User: The target is replication factor A protein 3 from Pucciniales: MDAPTPRINSSMLPNYIGRVVRISGKLISLQTEAVIESTDGGQITVIVAPNSLIGSDTFLEIIGKVESDNTIREMDTCNFGENYDLQLAQAVVEITNNPMFVSKQHPCFDLS

My starting design is this 75-residue minibinder: SLLREVRREHSGPDGANVELLAELGDDLIDAGIPLKVIEEVFRDLGRQHPHSISPSTFKAFLELVREEWERRAAQ

Computed backbone of the complex, before any changes:
């Protein structure tokens, strides 16, 4: 993979339609599709893959393809158990998507 | 990678939170961010989220960040 898979939240989904992303969240419901609460509090519908690991734990990360402004298609899932800090995870999303930290042009000291 | 080192050393109840920080750390090191800035980022996160991992785990994590940074600088 030429670039790292971006870690995003529900508010960013419209900007990533068609792309593979990483989203951490809290499992809200699991029926034919899953619903997770993203790090920003927004809800995301997850189109569940065959033999998915979703449902084991309360907190999880989905790697998936964004299908719409509120839906991702699961490609892989990592379960985090019951002691995951979504507020910390949101801070990480904000840092890794800040243009000041994403590239070599990113001014760590804000000189521009 | 910092994530690999954290997985080797941490399996306790705050392990997922430490792995989250480790992934950030790997991203910052890969982006060429100076170590002093990386350490300041993590210290700020620790102050803002004081219950996400224990103080002793956080101190150990910062040591791993420095070690990983130095390891990549030696290559």

Where does it sit?

Reply: Mainly against a target helix bearing Leu88, Val92 and Ile95, flanked by Phe80, the Asn83–Asp85 loop and Phe101. The binder's second helix supplies most contacts, including salt bridges to the target's Arg7 and Arg22. All structures and binding changes here are computed, not measured. Mutated residues are always the binder's, and the partners they touch are the target's.

User: Ala16 rests on Phe80 and Tyr84, Asn17 hydrogen-bonds to the backbone of Asn83 and Asp85, and Ser52 touches Asp85. Does Ala16→Glu, Asn17→Asp and Ser52→Gly at least match the baseline, my best design so far?

Reply: No, it is predicted to fall far short, with no reliable pose. Two new acids near the target's Asp85 may be repelled.

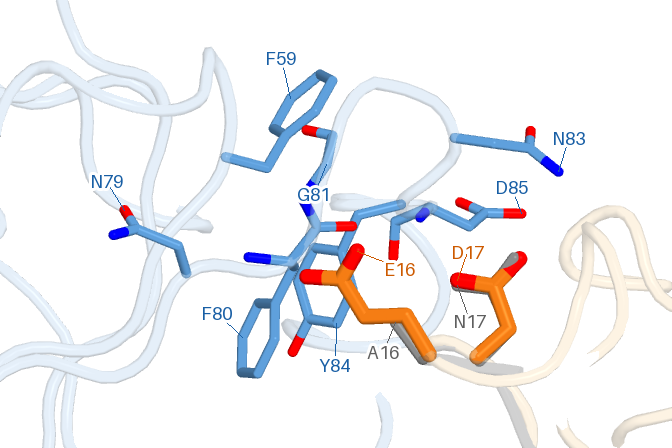
Asn17→Asp and Ala16→Glu overlaid on the baseline pose near Phe80, Tyr84 and Asp85, with old side chains gray, new ones orange and target residues blue. These views use one predicted model apiece and draw its polar contacts as dashes; the text follows the consensus of the predictions, so the two can differ.

User: Leu45 contacts Leu88 and Ile95, Asp14 grazes Asn83, and Ile33 grazes Phe101 and Cys108. Briefly: Asp14→Gln, Ala16→Leu, Ile33→Phe, Leu45→Met and binding?

Reply: Severely impaired, in the prediction. No dependable complex emerges, so the cause is unclear.

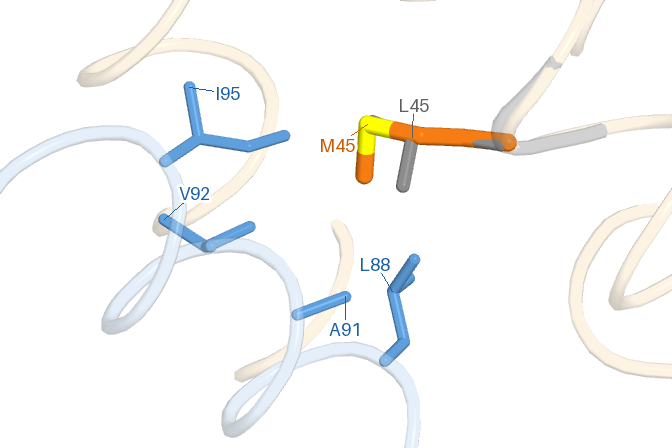
Leu45→Met overlaid on the baseline pose near Leu88 and Ile95.

User: Glu23 forms the salt bridges, and His49 lies against Gln87 and Leu88. Would Asn17→Gln, Glu23→Asp and His49→Asn compromise the hold?

Reply: Yes, probably badly. Asp23 keeps both bridges, but Gln17 loses the Asp85 hydrogen bond and Asn49 loses Gln87. Glutamine may be too long to fit the target loop as asparagine does.

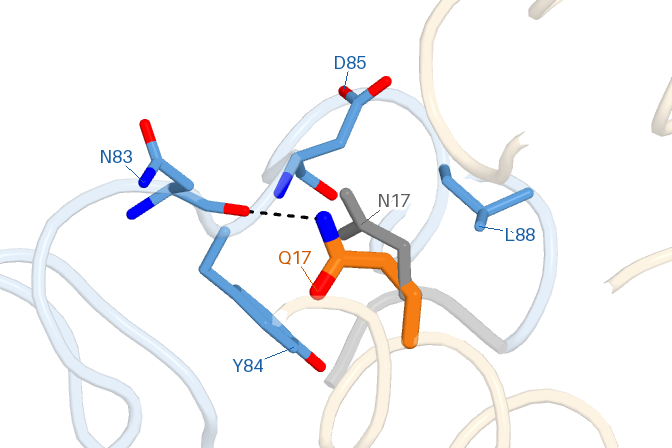
Asn17→Gln beside Asn83, Tyr84 and Asp85.

User: Leu20 nestles among Tyr84, Leu88, Ala89 and Val92. Any penalty from Ala16→Pro, Leu20→Asn and Leu45→Phe?

Reply: A heavy predicted penalty, and no trustworthy pose. A polar amide plausibly suits that greasy hollow poorly.

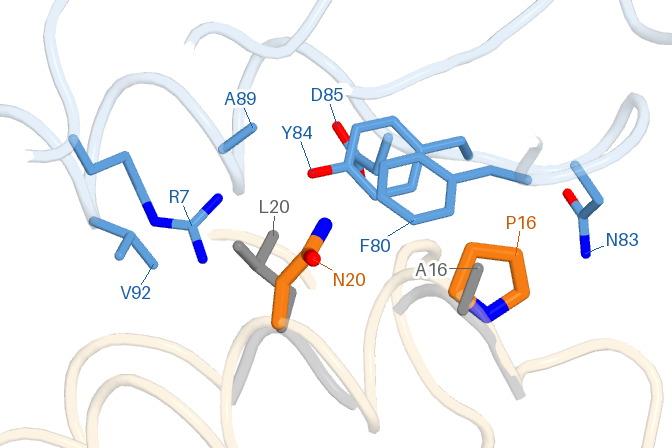
Leu20→Asn and Ala16→Pro overlaid on the baseline pose near Phe80, Tyr84 and Val92.

User: Comment on whether Leu20→Ile, Glu23→Leu, Leu45→Asp and Ser52→Ala, all at contact positions, favour binding.

Reply: They strongly disfavour predicted binding, leaving the placement uncertain. Removing the salt bridges and putting a charge against hydrophobic residues could each contribute.

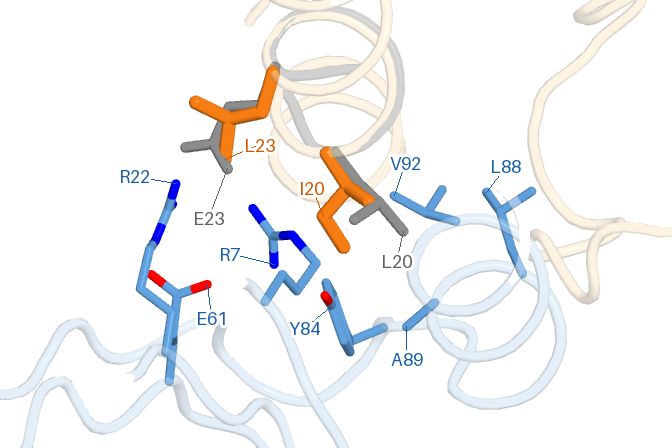
Leu20→Ile and Glu23→Leu overlaid on the baseline pose near Arg7, Arg22 and Leu88.

User: Pro13's backbone hydrogen-bonds to Asn83. Does Pro13→Ala, Ala16→Val and Asn17→Tyr measure up to the baseline?

Reply: No, the prediction puts it far below. The binder shifts, Ala13 disengages, Val16 misses Phe80, and Tyr17 lacks the Asp85 hydrogen bond. The bulky ring may displace the helix.

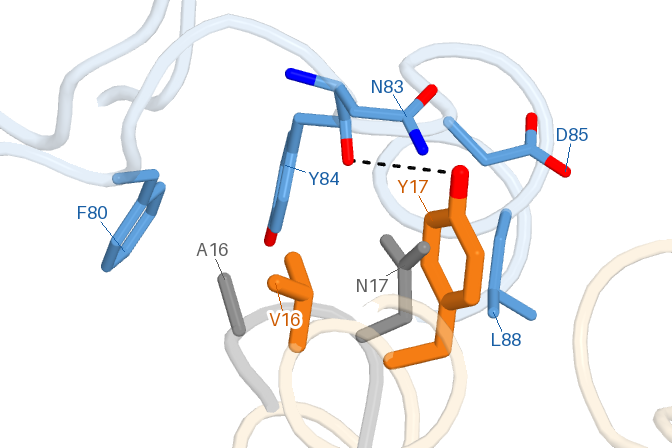
Asn17→Tyr and Ala16→Val near Phe80, Tyr84 and Asp85.

User: Leu28 leans on Phe101. What do Ala16→Val, Glu23→Asn and Leu28→Met do to binding?

Reply: They are expected to impair it. Val16 and Met28 keep their partners, but Asn23 only brushes Arg7, making the lost salt bridges the likeliest cause.

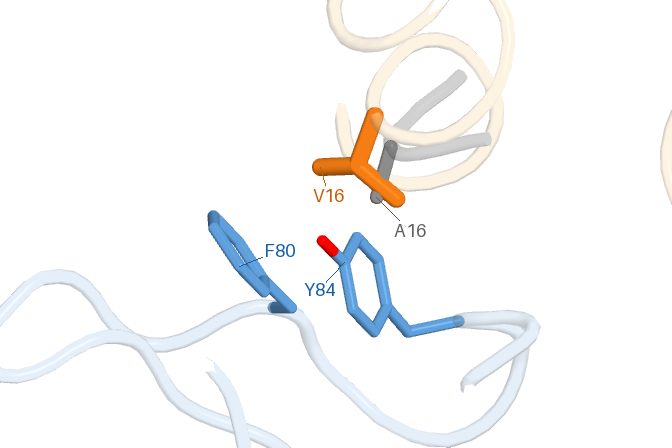
Ala16→Val against Phe80 and Tyr84.

User: Ala31 just reaches Phe101. Would Pro13→Ser, Asp14→Leu, Asn17→Lys and Ala31→Ser loosen the grip?

Reply: Yes, greatly, as modelled. Ser13 and Leu14 make no lasting contact, and Lys17 touches Tyr84 without either backbone hydrogen bond. That loss probably matters.

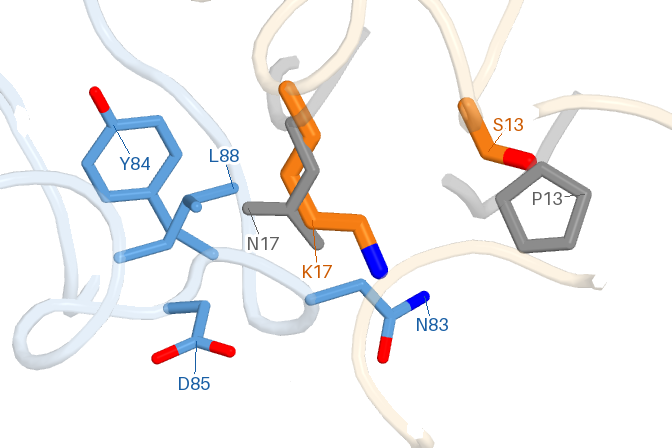
Asn17→Lys and Pro13→Ser near Asn83, Tyr84 and Asp85.

User: Any cost to Asn17→Phe, Ile33→Phe and His49→Val, which face the target's Asn83 loop, Phe101 and Leu88 respectively?

Reply: A large predicted cost, without a credible pose. Phenylalanine cannot reproduce Asn17's side-chain hydrogen bonding, which may be part of it.

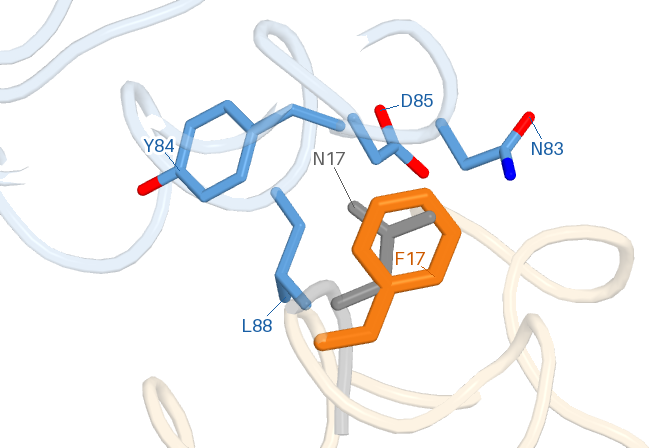
Asn17→Phe beside Asn83, Tyr84 and Asp85.

User: Do Asn17→Ala, Leu28→Ala and Ser52→Asn, facing that loop and Phe101, favour or disfavour binding?

Reply: They disfavour it sharply in the prediction, which settles on no clear pose. The alanines presumably strip hydrogen bonds and hydrophobic contact at once.

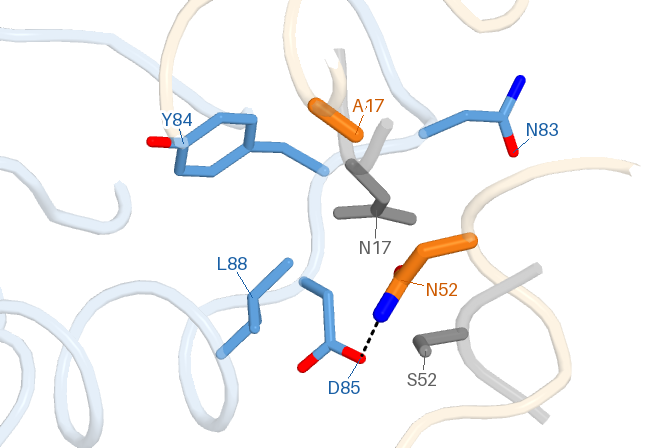
Asn17→Ala and Ser52→Asn near Asn83, Asp85 and Leu88.

User: Leu21 touches Leu88. Is a candidate with Asp14→Ser, Leu21→Ile and Ile33→Gly at least as good as the baseline?

Reply: Yes, it is predicted to roughly match it, though the baseline stays. Ile21 retains Leu88, Ser14 loses touch and Gly33 skims Phe109. Asp14 and Ile33 apparently contribute little.

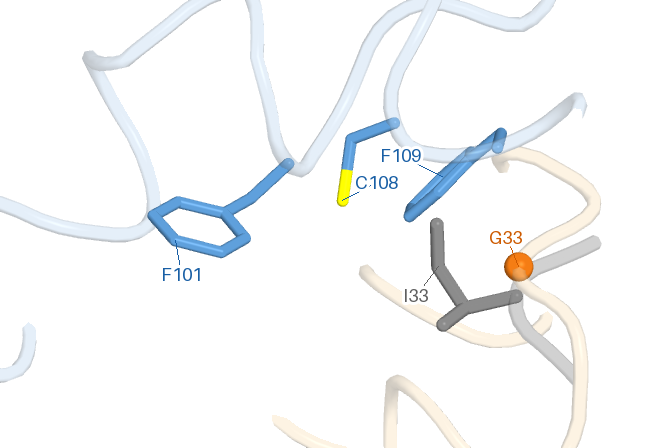
Ile33→Gly near Phe101, Cys108 and Phe109.

User: Leu64 has no stable target contact. Briefly: Pro13→Ala, Ala16→Pro, Leu64→Ile and binding?

Reply: Essentially no predicted effect, so nothing is carried forward. Compact Pro16 still meets Phe80 and Tyr84, and position 13's hydrogen bond seems dispensable. The earlier loss involving Pro16 therefore more likely stems from position 20 or 45.

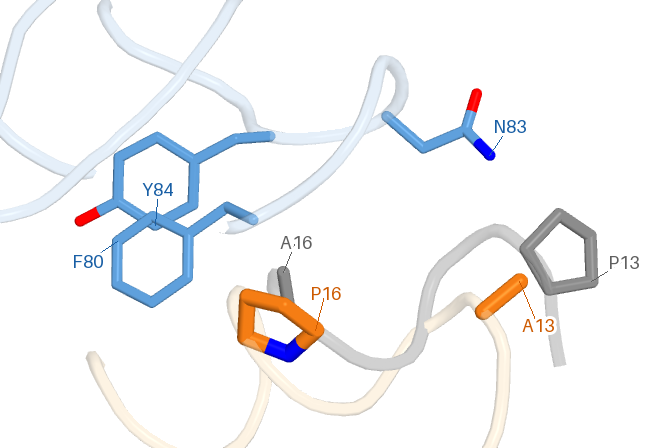
Ala16→Pro and Pro13→Ala near Phe80, Asn83 and Tyr84.

User: Val41 lightly touches Ile95. Would Ala31→Ile, Val41→Asp and His49→Leu weaken the hold?

Reply: Yes, severely, by the prediction. Ile31 meets Phe101, Leu49 keeps its partners and Asp41 hydrogen-bonds to His106, but the binder shifts and its Leu45 leaves Ile95. A charge beside that hydrophobic patch may be responsible.

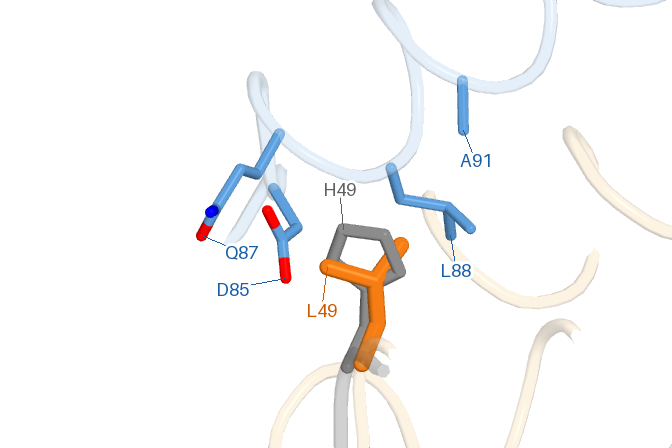
His49→Leu near Gln87 and Leu88.

User: Any penalty from Pro13→Asp and Asp14→Ala, by the target's Asn83, together with Leu45→Tyr, by its Leu88 and Ile95?

Reply: Yes, a predicted penalty. Positions 13 and 14 disengage, and in a shifted pose Tyr45 trades Leu88 for Ala91 and a hydrogen bond to Glu94. The ring may not fit where leucine does.

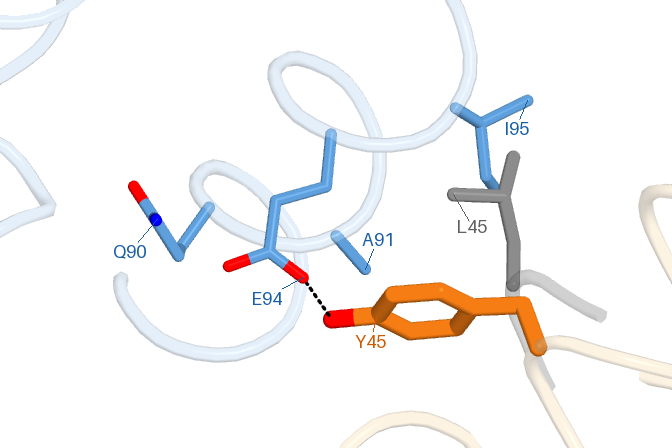
Leu45→Tyr near Ala91, Glu94 and Ile95, with the baseline binder overlaid on the new pose.

User: Ala31 and Ile33 skim Phe101, while Lys36 and Gln48 make no steady contact. Comment on Ala31→His, Ile33→Phe, Lys36→Glu and Gln48→Asn.

Reply: They favour predicted binding, and all four enter the baseline. His31 packs against Phe101 and Lys104, and Phe33 against Phe101, while positions 36 and 48 stay clear. The rings plausibly cover an underused aromatic surface, though no mutation is isolated.

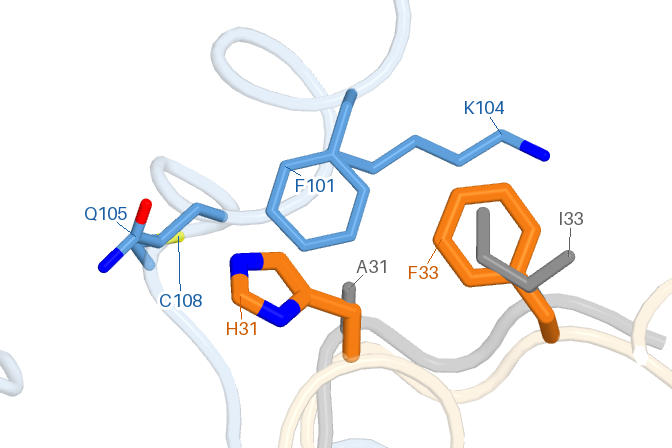
Ile33→Phe and Ala31→His near Phe101 and Lys104.

User: Three leucines line the target from Tyr84 to Phe101. Does Leu20→Ile, Leu28→Asp and Leu45→Gln hold up against this baseline?

Reply: No, it is computed to be far weaker, with no convincing pose. Two polar replacements probably disrupt the hydrophobic face.

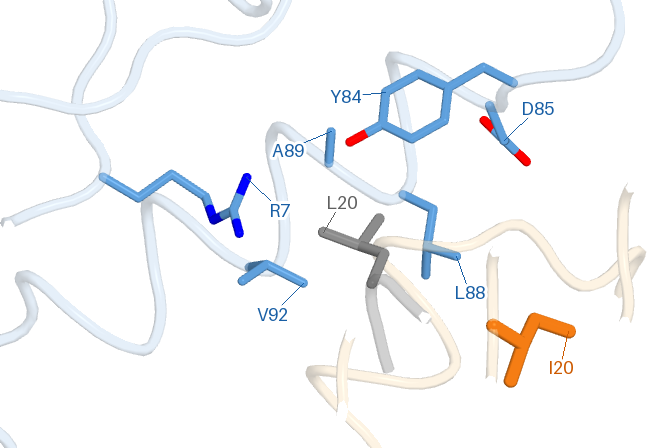
Leu20→Ile overlaid on the baseline pose near Tyr84, Leu88 and Val92.

User: Asp27 grazes Pro4, Thr96 and Phe101, and Ala73 has no steady partner. How do Ala16→Asp, Asp27→Leu, His31→Ala and Ala73→Leu affect binding?

Reply: They are predicted to impair it greatly. Positions 27 and 31 lose touch with Phe101, while Asp16 sits against Phe80 and Tyr84, where burying a charge is probably costly.

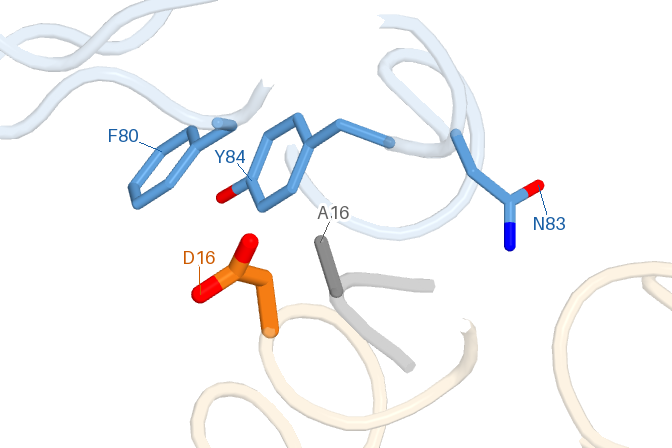
Ala16→Asp near Phe80, Asn83 and Tyr84.

User: Asp14 brushes Asn83, Ser52 meets Asp85, and Lys59 has no regular contact. Would Asp14→Asn, Ser52→Ala and Lys59→Arg compromise the hold?

Reply: Unlikely; the hold is predicted to tighten, and all three join the baseline. The new residues make the same contacts as the old, so contacts explain little. Removing an acid near the target's Asp85 might help.

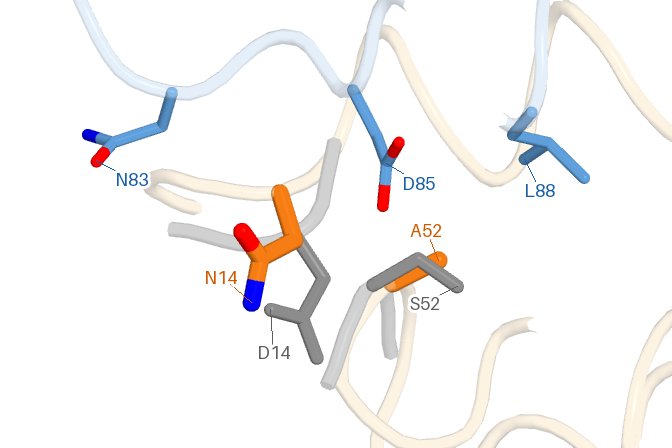
Ser52→Ala and Asp14→Asn near Asn83 and Asp85.

User: Leu28 and His31 rest on Phe101, and Arg43 has no lasting partner. Any penalty from Leu28→Met, His31→Ala and Arg43→Asp?

Reply: None predicted, and no bonus, so the baseline stands. Met28 keeps Phe101, and Ala31 meets Lys104 and Gln105. His31 thus seems nonessential, at least in this combination.

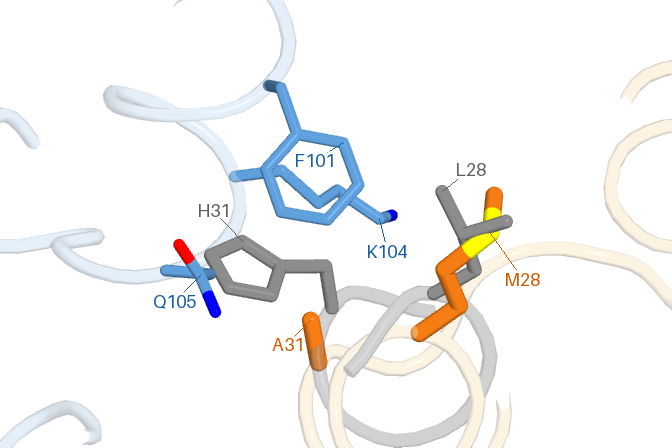
His31→Ala and Leu28→Met near Phe101, Lys104 and Gln105.

User: Which design is best overall?

Reply: The one carrying Asp14→Asn, Ala31→His, Ile33→Phe, Lys36→Glu, Gln48→Asn, Ser52→Ala and Lys59→Arg. It has a confidently modelled interface and better predicted binding than the start: SLLREVRREHSGPNGANVELLAELGDDLIDHGFPLEVIEEVFRDLGRNHPHAISPSTFRAFLELVREEWERRAAQ

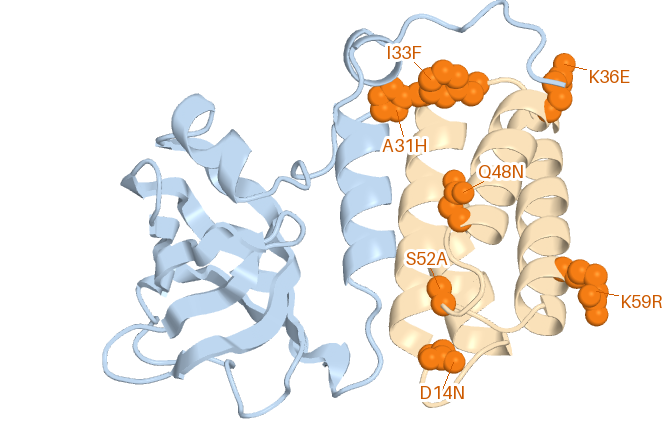
The final complex, with the target pale blue, the binder pale orange and side chains differing from the start as orange spheres.

User: What does this target want from a binder?

Reply: The predictions favour a hydrophobic face with polar anchors. The binder's Leu20, Leu21, Leu24 and Leu45 cover the target helix around Leu88, Val92 and Ile95, with His49 alongside at Gln87. Asn17 hydrogen-bonds to the target's loop backbone, and Glu23 pairs with its Arg7 and Arg22.

Position 16 suits a compact nonpolar side chain against the target's Phe80 and Tyr84, and Ala52 sits by its Asp85. The target's Phe101 accepts leucine or methionine at binder position 28, and rings at 31 and 33 accompany a predicted gain.

The predictions argue against acids at binder positions 16, 28, 41 and 45, and against replacing Asn17, Leu20, Glu23, Leu45 or His49. Every candidate doing so fares worse, although each carries several mutations, so individual blame remains an inference.